Shaping a minibinder for an exonuclease domain-containing protein

The target, from Candidatus Hodgkinia cicadicola: MIKLNKLLNTTTCVCEVVIDTETTGLDPKHDRIIELAAIEMINGKRTSRVFHSYFNPFPIKVSTSAMAINGLTNEFLSTKPKFKDRVNQFLDLIKNRSLVAHNAVFDAAMINNELTRIGLTNIPNNQWIDTLKLARNLFPGKRNSLSILCKRYKIKSNGQSHSAITDCENLLTLYNLMYFDKTNSILKLSND

The starting binder, 64 residues long: MEEELEKILEEIKKATPEEMGEVVKKIRKLVEKAKSEEEAKEILRRAAEVMVKEGWGLRALFNP

Structure prediction before any mutation:
């Protein structure tokens, strides 16, 4: 006998932060964060609590391939704060929150390496929720990048793709829709 | 029961993110009053539909 009570959330707050980064390149060991966006959501809806900053990655430079994707030039970034200058606002936002990212292994590694460089404690791995893993369970064998999933779910964006803040907004919507698909497949909540 | 459910569904439409936890408590209490598993599932299905339409995350209601 399957009891419905085991499927129900017993907490009064699902407290989460959606996170996205843009970086100088794809190697967390050597590359740096150049844009970090984080949006708080309570019970799946965003609140007014948002972190958004660009960072000067000096002495590391944005690769030509990264610049082609994210549009962030070394000249633009040269005037921006260092990660250290804004990290406390970011840490305050994510305190006691689950962290949601698409391919969270990447964002976690990038953020933790920045924290280590300034002598701060790393974020525990168990604080992260990876929406890429959820997508792979829903769509095995398919490409599941954020942009592809947004097209699959017909999510319209008012901002530029590969801006960290726009990608956070899209991921918030995407995560809610994918969680509905997961839940519906288990509980038959909608008529097919 | 139906009048109580309709009131809860209207609350889903009006709640702030911080208020939604109390609305979910009302949904759980209504499910506990259900006469059958089928009635409980119908309550959850209707609540989930409105939550999704209003942009809520179903993880507020379900933790499978």
């Amino acid at each position: 006998m399957i009891k419905l009570n085991k499927l129900l959330n017993t907490t009064t707050c699902v407290c989460e932060v959606v996170i996205d980064t843009e970086t100088t390149g794809l190697d967390p060991k050597h590359d740096r964060i150049i844009e970090l966006a984080a949006i708080e959501m309570i019970n799946g809806k965003r609140t007014s609590r948002v972190f958004h900053s660009y960072f000067n990655p000096f002495p590391i430079k944005v690769s030509t391939s990264a610049m082609a994707i994210n549009g962030l030039t070394n000249e633009f970034l040269s005037t921006k704060p260092k990660f250290k200058d804004r990290v406390n606002q970011f840490l305050d936002l994510i305190k006691n929150r689950s962290l949601v990212a698409h391919n969270a292994v990447f964002d976690a590694a990038m953020i933790n390496n920045e924290l280590t460089r300034i002598g701060l404690t790393n974020i525990p791995n168990n604080q992260w929720i990876d929406t890429l893993k959820l997508a792979r369970n829903l769509f095995p064998g398919k490409r599941n990048s954020l942009s592809i999933l947004c097209k699959r779910y017909k999510i319209k964006s008012n901002g530029q793709s590969h801006s960290a803040i726009t990608d956070c907004e899209n991921l918030l919507t995407l995560y809610n829709l994918m969680y509905f698909d997961k839940t519906n497949s288990i509980l038959k909540l909608s008529n097919d | 029961m139906e009048e109580e459910l309709e009131k809860i569904l209207e609350e889903i439409k009006k709640a702030t993110p911080e208020e939604m936890g109390e609305v979910v408590k009302k949904i759980r209490k209504l499910v506990e009053k259900a006469k059958s598993e089928e009635e409980a599932k119908e309550i959850l299905r209707r609540a989930a539909e409105v939550m999704v339409k209003e942009g809520w995350g179903l993880r507020a209601l379900f933790n499978p």

The site joins the target's N-terminal segment, a loop around Asn43 and a helical stretch bearing Tyr179 and Phe180. The binder meets it with its second and third helices and C-terminal loop. All structures and binding outcomes here are computed, not measured. Every substitution is in the binder and is judged against the best design so far.

Do Arg28His, Leu61Phe and Pro64Ala together tend to improve or spoil binding?

Prediction: They tend to spoil it. At the binder's tip, Ala64 trades target Ile186 for Thr183, while loop residue Phe61 only keeps the existing backbone bond. His28 still meets target Leu8, but its helix, the second, loses contact with target Ile42 and Asn43, which may explain the decline.

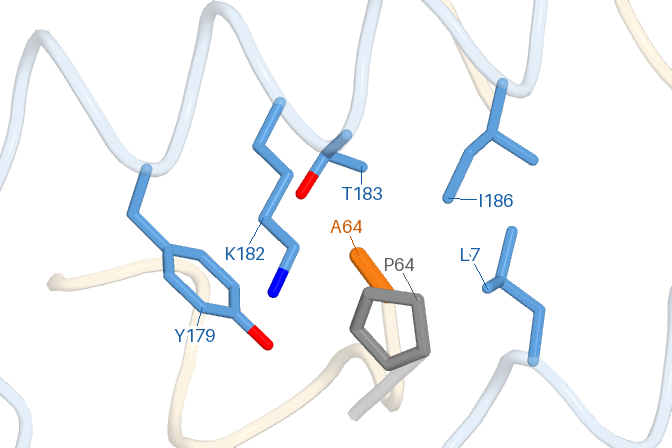
Pro64Ala beside target Tyr179, Thr183 and Ile186, with the old side chain gray, the new one orange and the target blue. Throughout, dashed lines are the polar contacts of just the one model drawn; the text counts only contacts that most of the models share.

Say we engineer in Glu18Met, Leu44Phe and Leu58Ala. Gain, loss or no real change?

Prediction: Loss. Met18 finds no steady partner. Phe44, in the third helix, adds target Leu4, but binder Phe62 loses target Leu8 and Leu189 as it shifts toward Leu7 and Ile186. Ala58 also offers target Phe180 less hydrophobic surface, so the cause is uncertain.

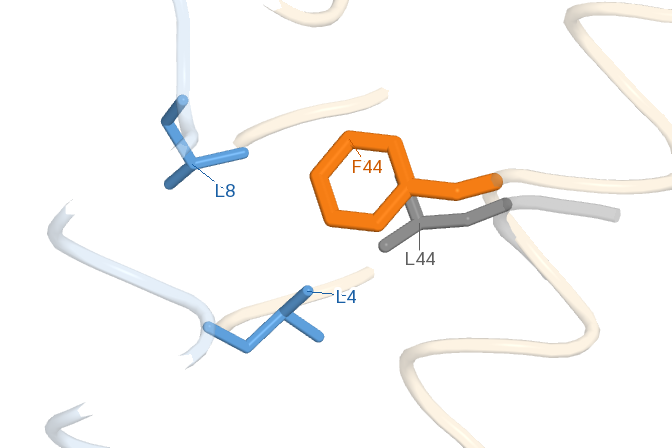
Leu44Phe beside target Leu4 and Leu8.

If the binder carries Arg28Lys and Ala48Leu, does binding get stronger?

Prediction: No, it weakens. Lys28 gains a hydrogen bond to the backbone of target Asn9, but Leu48, in the third helix, only grazes target Phe180. Binder Arg45 and Phe62 both lose target Leu189, perhaps outweighing the new bond.

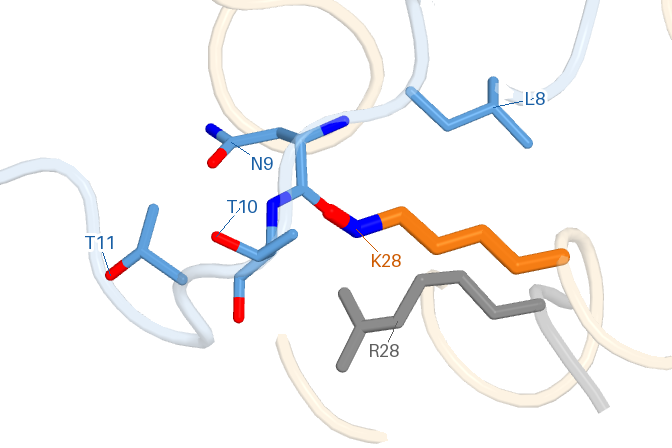
Arg28Lys beside target Leu8 and Asn9.

Does Trp56Phe favor or disfavor binding?

Prediction: It favors binding, and Phe56 is carried forward. Both rings rest on target Asn43 and Lys45 from the start of the binder's loop. The smaller ring may fit more comfortably, though the contacts do not show why.

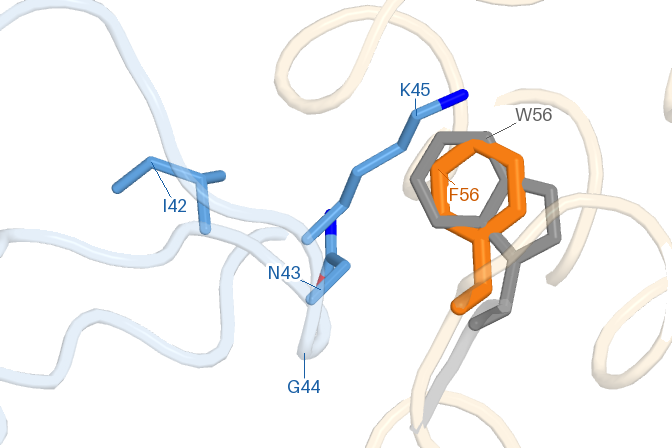
Trp56Phe beside target Asn43 and Lys45.

Do Ala48Met, Val52Ile and Leu58Val reduce the binder's hold?

Prediction: No, the hold becomes firmer, and all three are kept. Where alanine had no steady contact, Met48 reaches target Phe180, Thr183 and Leu187. Ile52, a turn along the helix, adds target Asn176, and loop residue Val58 adds target Tyr179 and Thr183. Together they probably bury the hydrophobic surface around Phe180 more fully.

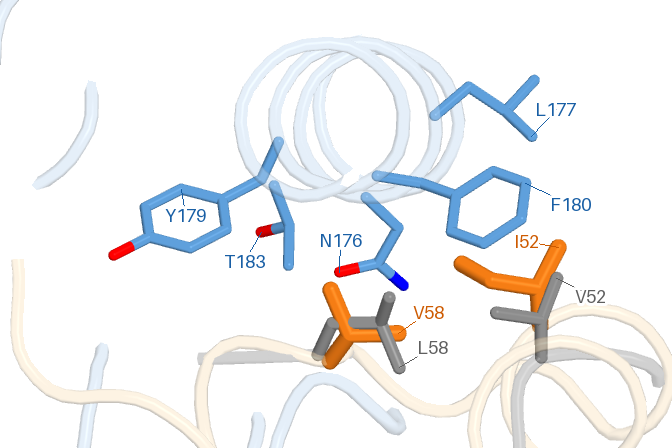
Leu58Val and Val52Ile beside target Asn176, Tyr179, Phe180 and Thr183.

Should I prioritize a mutant with Ile43Val, Arg45Lys and Val50Thr?

Prediction: No particular reason; binding is about unchanged, and none is adopted. These third-helix positions have no steady target contact before or after, which likely explains their tolerance.

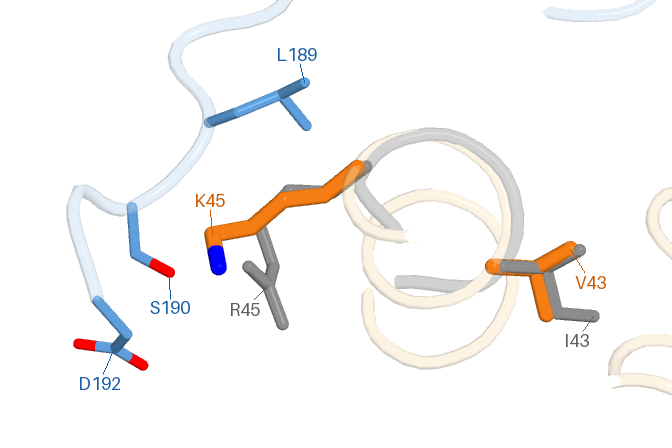
Arg45Lys and Ile43Val with target Leu189, Ser190 and Asp192.

Does Glu49Met tend to improve or spoil binding?

Prediction: It seems to do neither, so Glu49 stays. Methionine settles against target Phe180, which glutamate only brushed from the third helix. With binder residues 48, 52 and 58 already around that ring, another partner may add little.

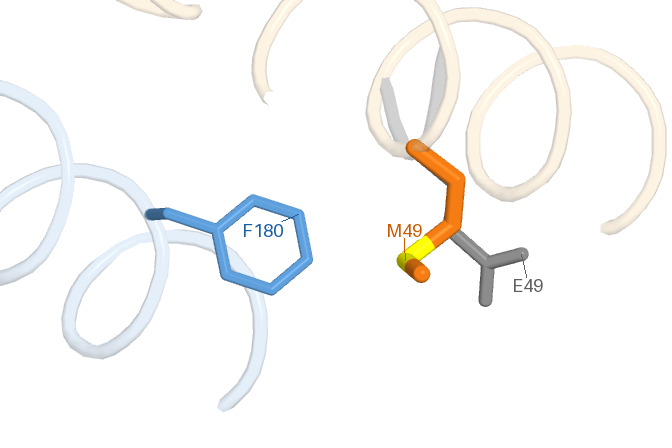
Glu49Met beside target Phe180.

Say we introduce Leu61Phe and Phe62Gly. Gain, loss or no real change?

Prediction: No real change, and neither is kept. Glycine gives up the loop's packing against target Leu7, Leu8, Thr183 and Leu187. However, Phe61 now lies against Leu8, in place of its backbone bond to target Asn9, and binder Asn63 bonds to target Tyr179. These new contacts may compensate.

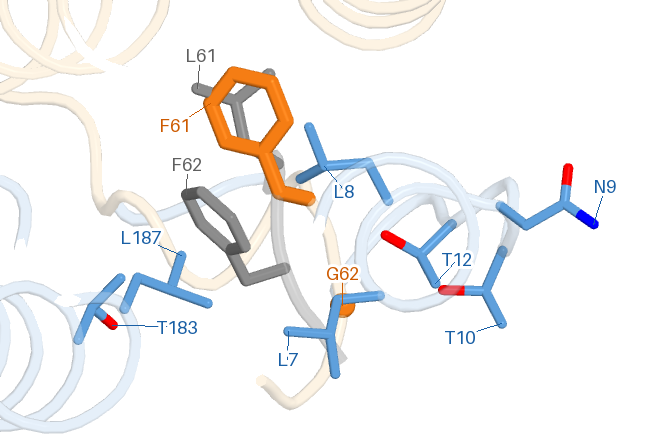
Phe62Gly and Leu61Phe beside target Leu7, Leu8, Asn9, Thr183 and Leu187.

With Phe56Glu, Gly57Glu and Arg59Leu, does binding get stronger?

Prediction: No, it weakens greatly, and the binder cannot be placed reliably. In the best design so far, loop residue Arg59 lies against target Val14, Tyr175 and Tyr179, forms a salt bridge with Glu16 and hydrogen-bonds to Asn176. Leucine can make neither side-chain bond. The glutamates also remove a ring and a glycine whose backbone pairs with target Asn43, so the blame may be shared.

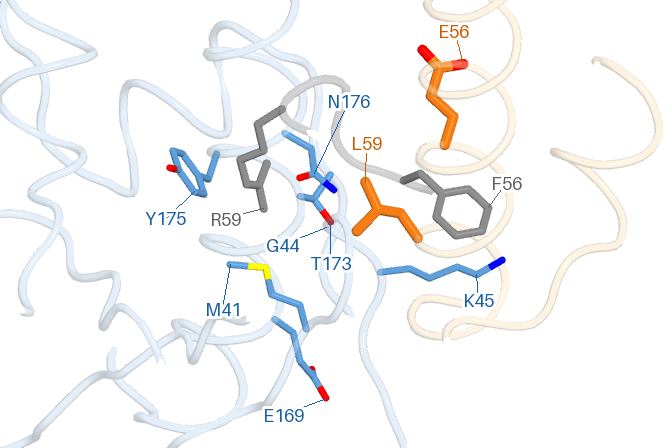
Arg59Leu and Phe56Glu laid onto the earlier design's pose, near target Lys45, Tyr175 and Asn176.

Does Phe56Ser favor or disfavor binding?

Prediction: It disfavors binding. Serine keeps target Lys45 but loses Asn43, and the backbone of binder Gly57 switches partners from target Asn43 to Gly44. Binder Glu54 and Gly55 lose backbone bonds too. A ring here probably holds the turn in register.

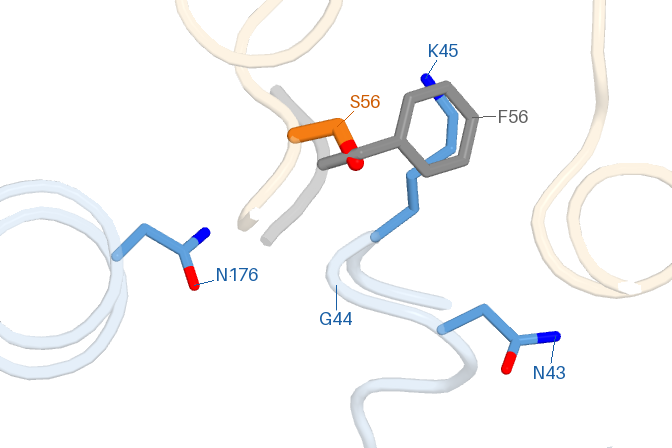
Phe56Ser beside target Asn43, Gly44 and Lys45.

Do Phe56Arg, Arg59Leu and Pro64Lys reduce the binder's hold?

Prediction: Yes, sharply, leaving no trustworthy bound structure. Pro64 only grazed the target, but the mutant again lacks the ring at 56 and the salt bridge to target Glu16. Both large losses share Arg59Leu, which implicates it without isolating it.

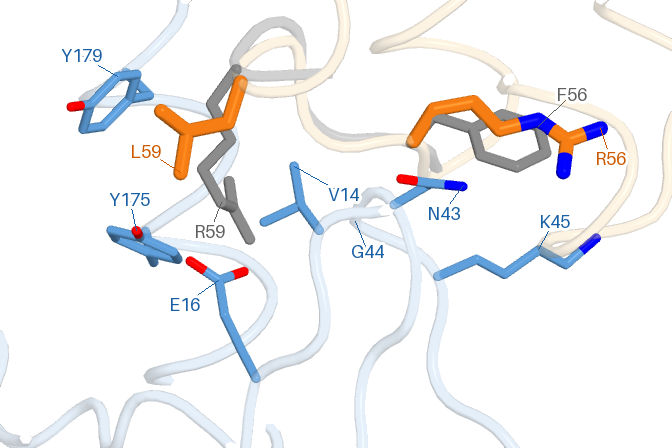
Arg59Leu and Phe56Arg near target Glu16, Lys45, Tyr175 and Tyr179.

Should I prioritize Arg45Lys with Pro64Val?

Prediction: Yes; binding rises, and both are carried forward. Binder Lys45 still has no steady contact. Val64 nestles among target Leu7, Tyr179, Lys182, Thr183 and Ile186, and its backbone hydrogen-bonds to Tyr179 and Lys182. This suggests that valine anchors the tip, though it is never tested alone.

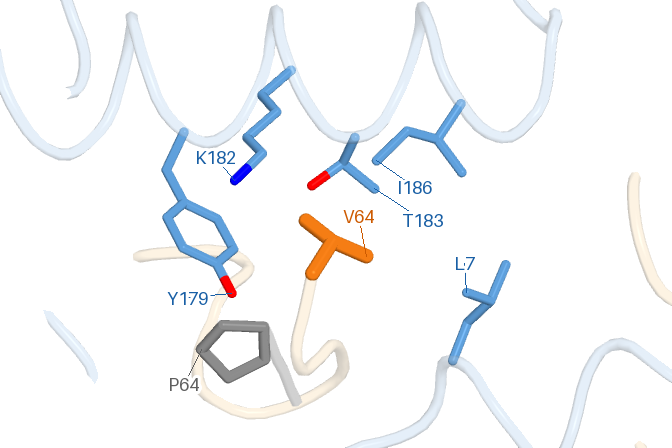
Pro64Val among target Leu7, Tyr179, Lys182, Thr183 and Ile186.

Do Glu18Ile, Glu37Arg and Met48Phe tend to improve or spoil binding?

Prediction: They tend to spoil it. Ile18 stays marginal, and Arg37, in the third helix, leaves target Leu4 for bonds to Ser190 and Asp192. Phe48 trades target Asn184 for Leu187. Binder Lys41, Leu44 and Ile52 lose target Leu4, Leu8 and Leu177 respectively, suggesting a shifted helix for which the new salt bridge cannot compensate.

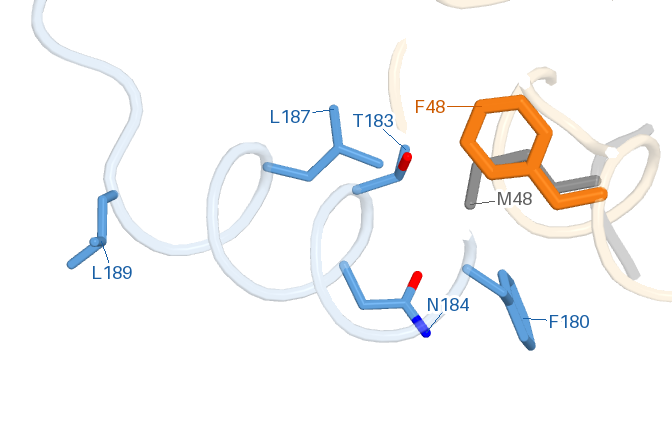
Met48Phe beside target Phe180, Thr183, Asn184 and Leu187.

Say we engineer in Arg28Tyr, Glu54Asp and Val64Ile. Gain, loss or no real change?

Prediction: Loss. Tyr28 keeps arginine's contacts, and Asp54, ending the third helix, gains a salt bridge to target Lys45. Ile64 has valine's neighbors but loses the backbone bond to target Lys82's counterpart in that pocket, Lys182. The contacts do not clearly explain the result.

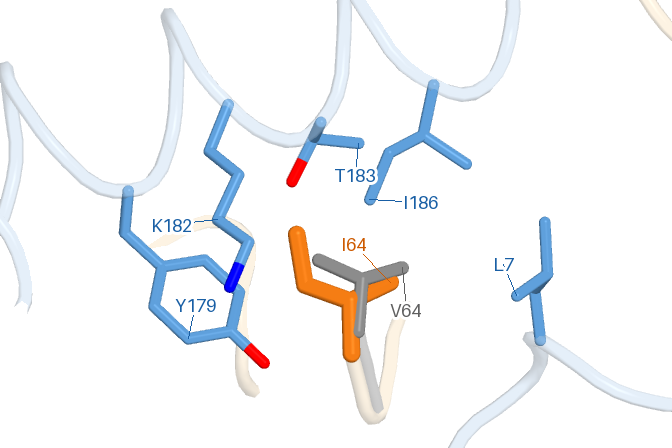
Val64Ile among target Leu7, Tyr179, Lys182, Thr183 and Ile186.

If the binder carries Phe62Trp, does binding get stronger?

Prediction: No, it weakens. Tryptophan still meets target Leu7, Leu8, Thr183 and Leu187, but the backbone bond to target Tyr179 disappears, and binder Val64 loses its packing on target Lys182 and Thr183. The larger ring probably displaces the tip.

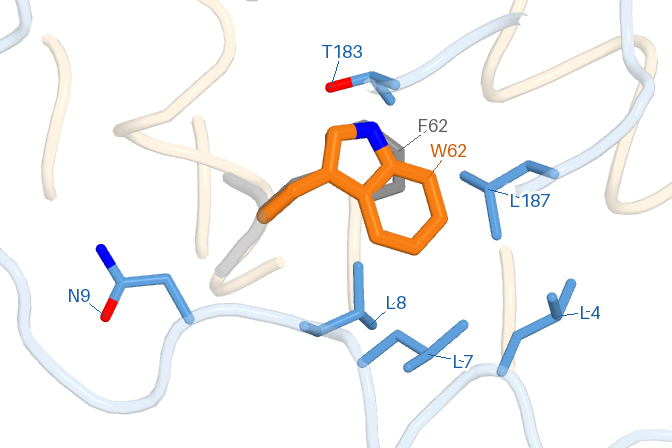
Phe62Trp beside target Leu7, Leu8, Thr183 and Leu187.

The best design overall carries Arg45Lys, Ala48Met, Val52Ile, Trp56Phe, Leu58Val and Pro64Val, and is predicted to bind far better than the start: MEEELEKILEEIKKATPEEMGEVVKKIRKLVEKAKSEEEAKEILKRAMEVMIKEGFGVRALFNV

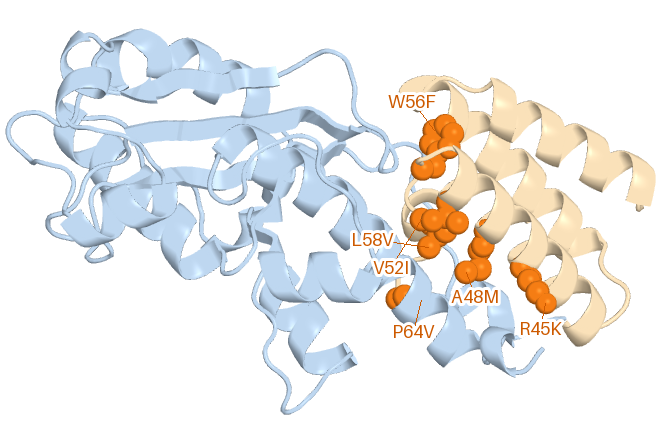
The final complex, with the target pale blue, the binder pale orange and the changed side chains as orange spheres.

What does this target want from a binder?

The predictions favor a loop that pairs its backbone with target Leu7, Asn9 and Asn43, keeping Gly57 and presenting Arg59 to target Glu16. They favor phenylalanine at binder position 56, aliphatic Met48, Ile52 and Val58 around target Phe180, and a compact hydrophobic valine at 64. Phe62 suits the target's leucine patch, although glycine is tolerated when Phe61 accompanies it.

They disfavor serine at 56, tryptophan at 56 or 62, and especially replacing Arg59 and Phe56 together. Extra salt bridges at the rim, or more packing on an already covered Phe180, bring no predicted gain in the mutants tried.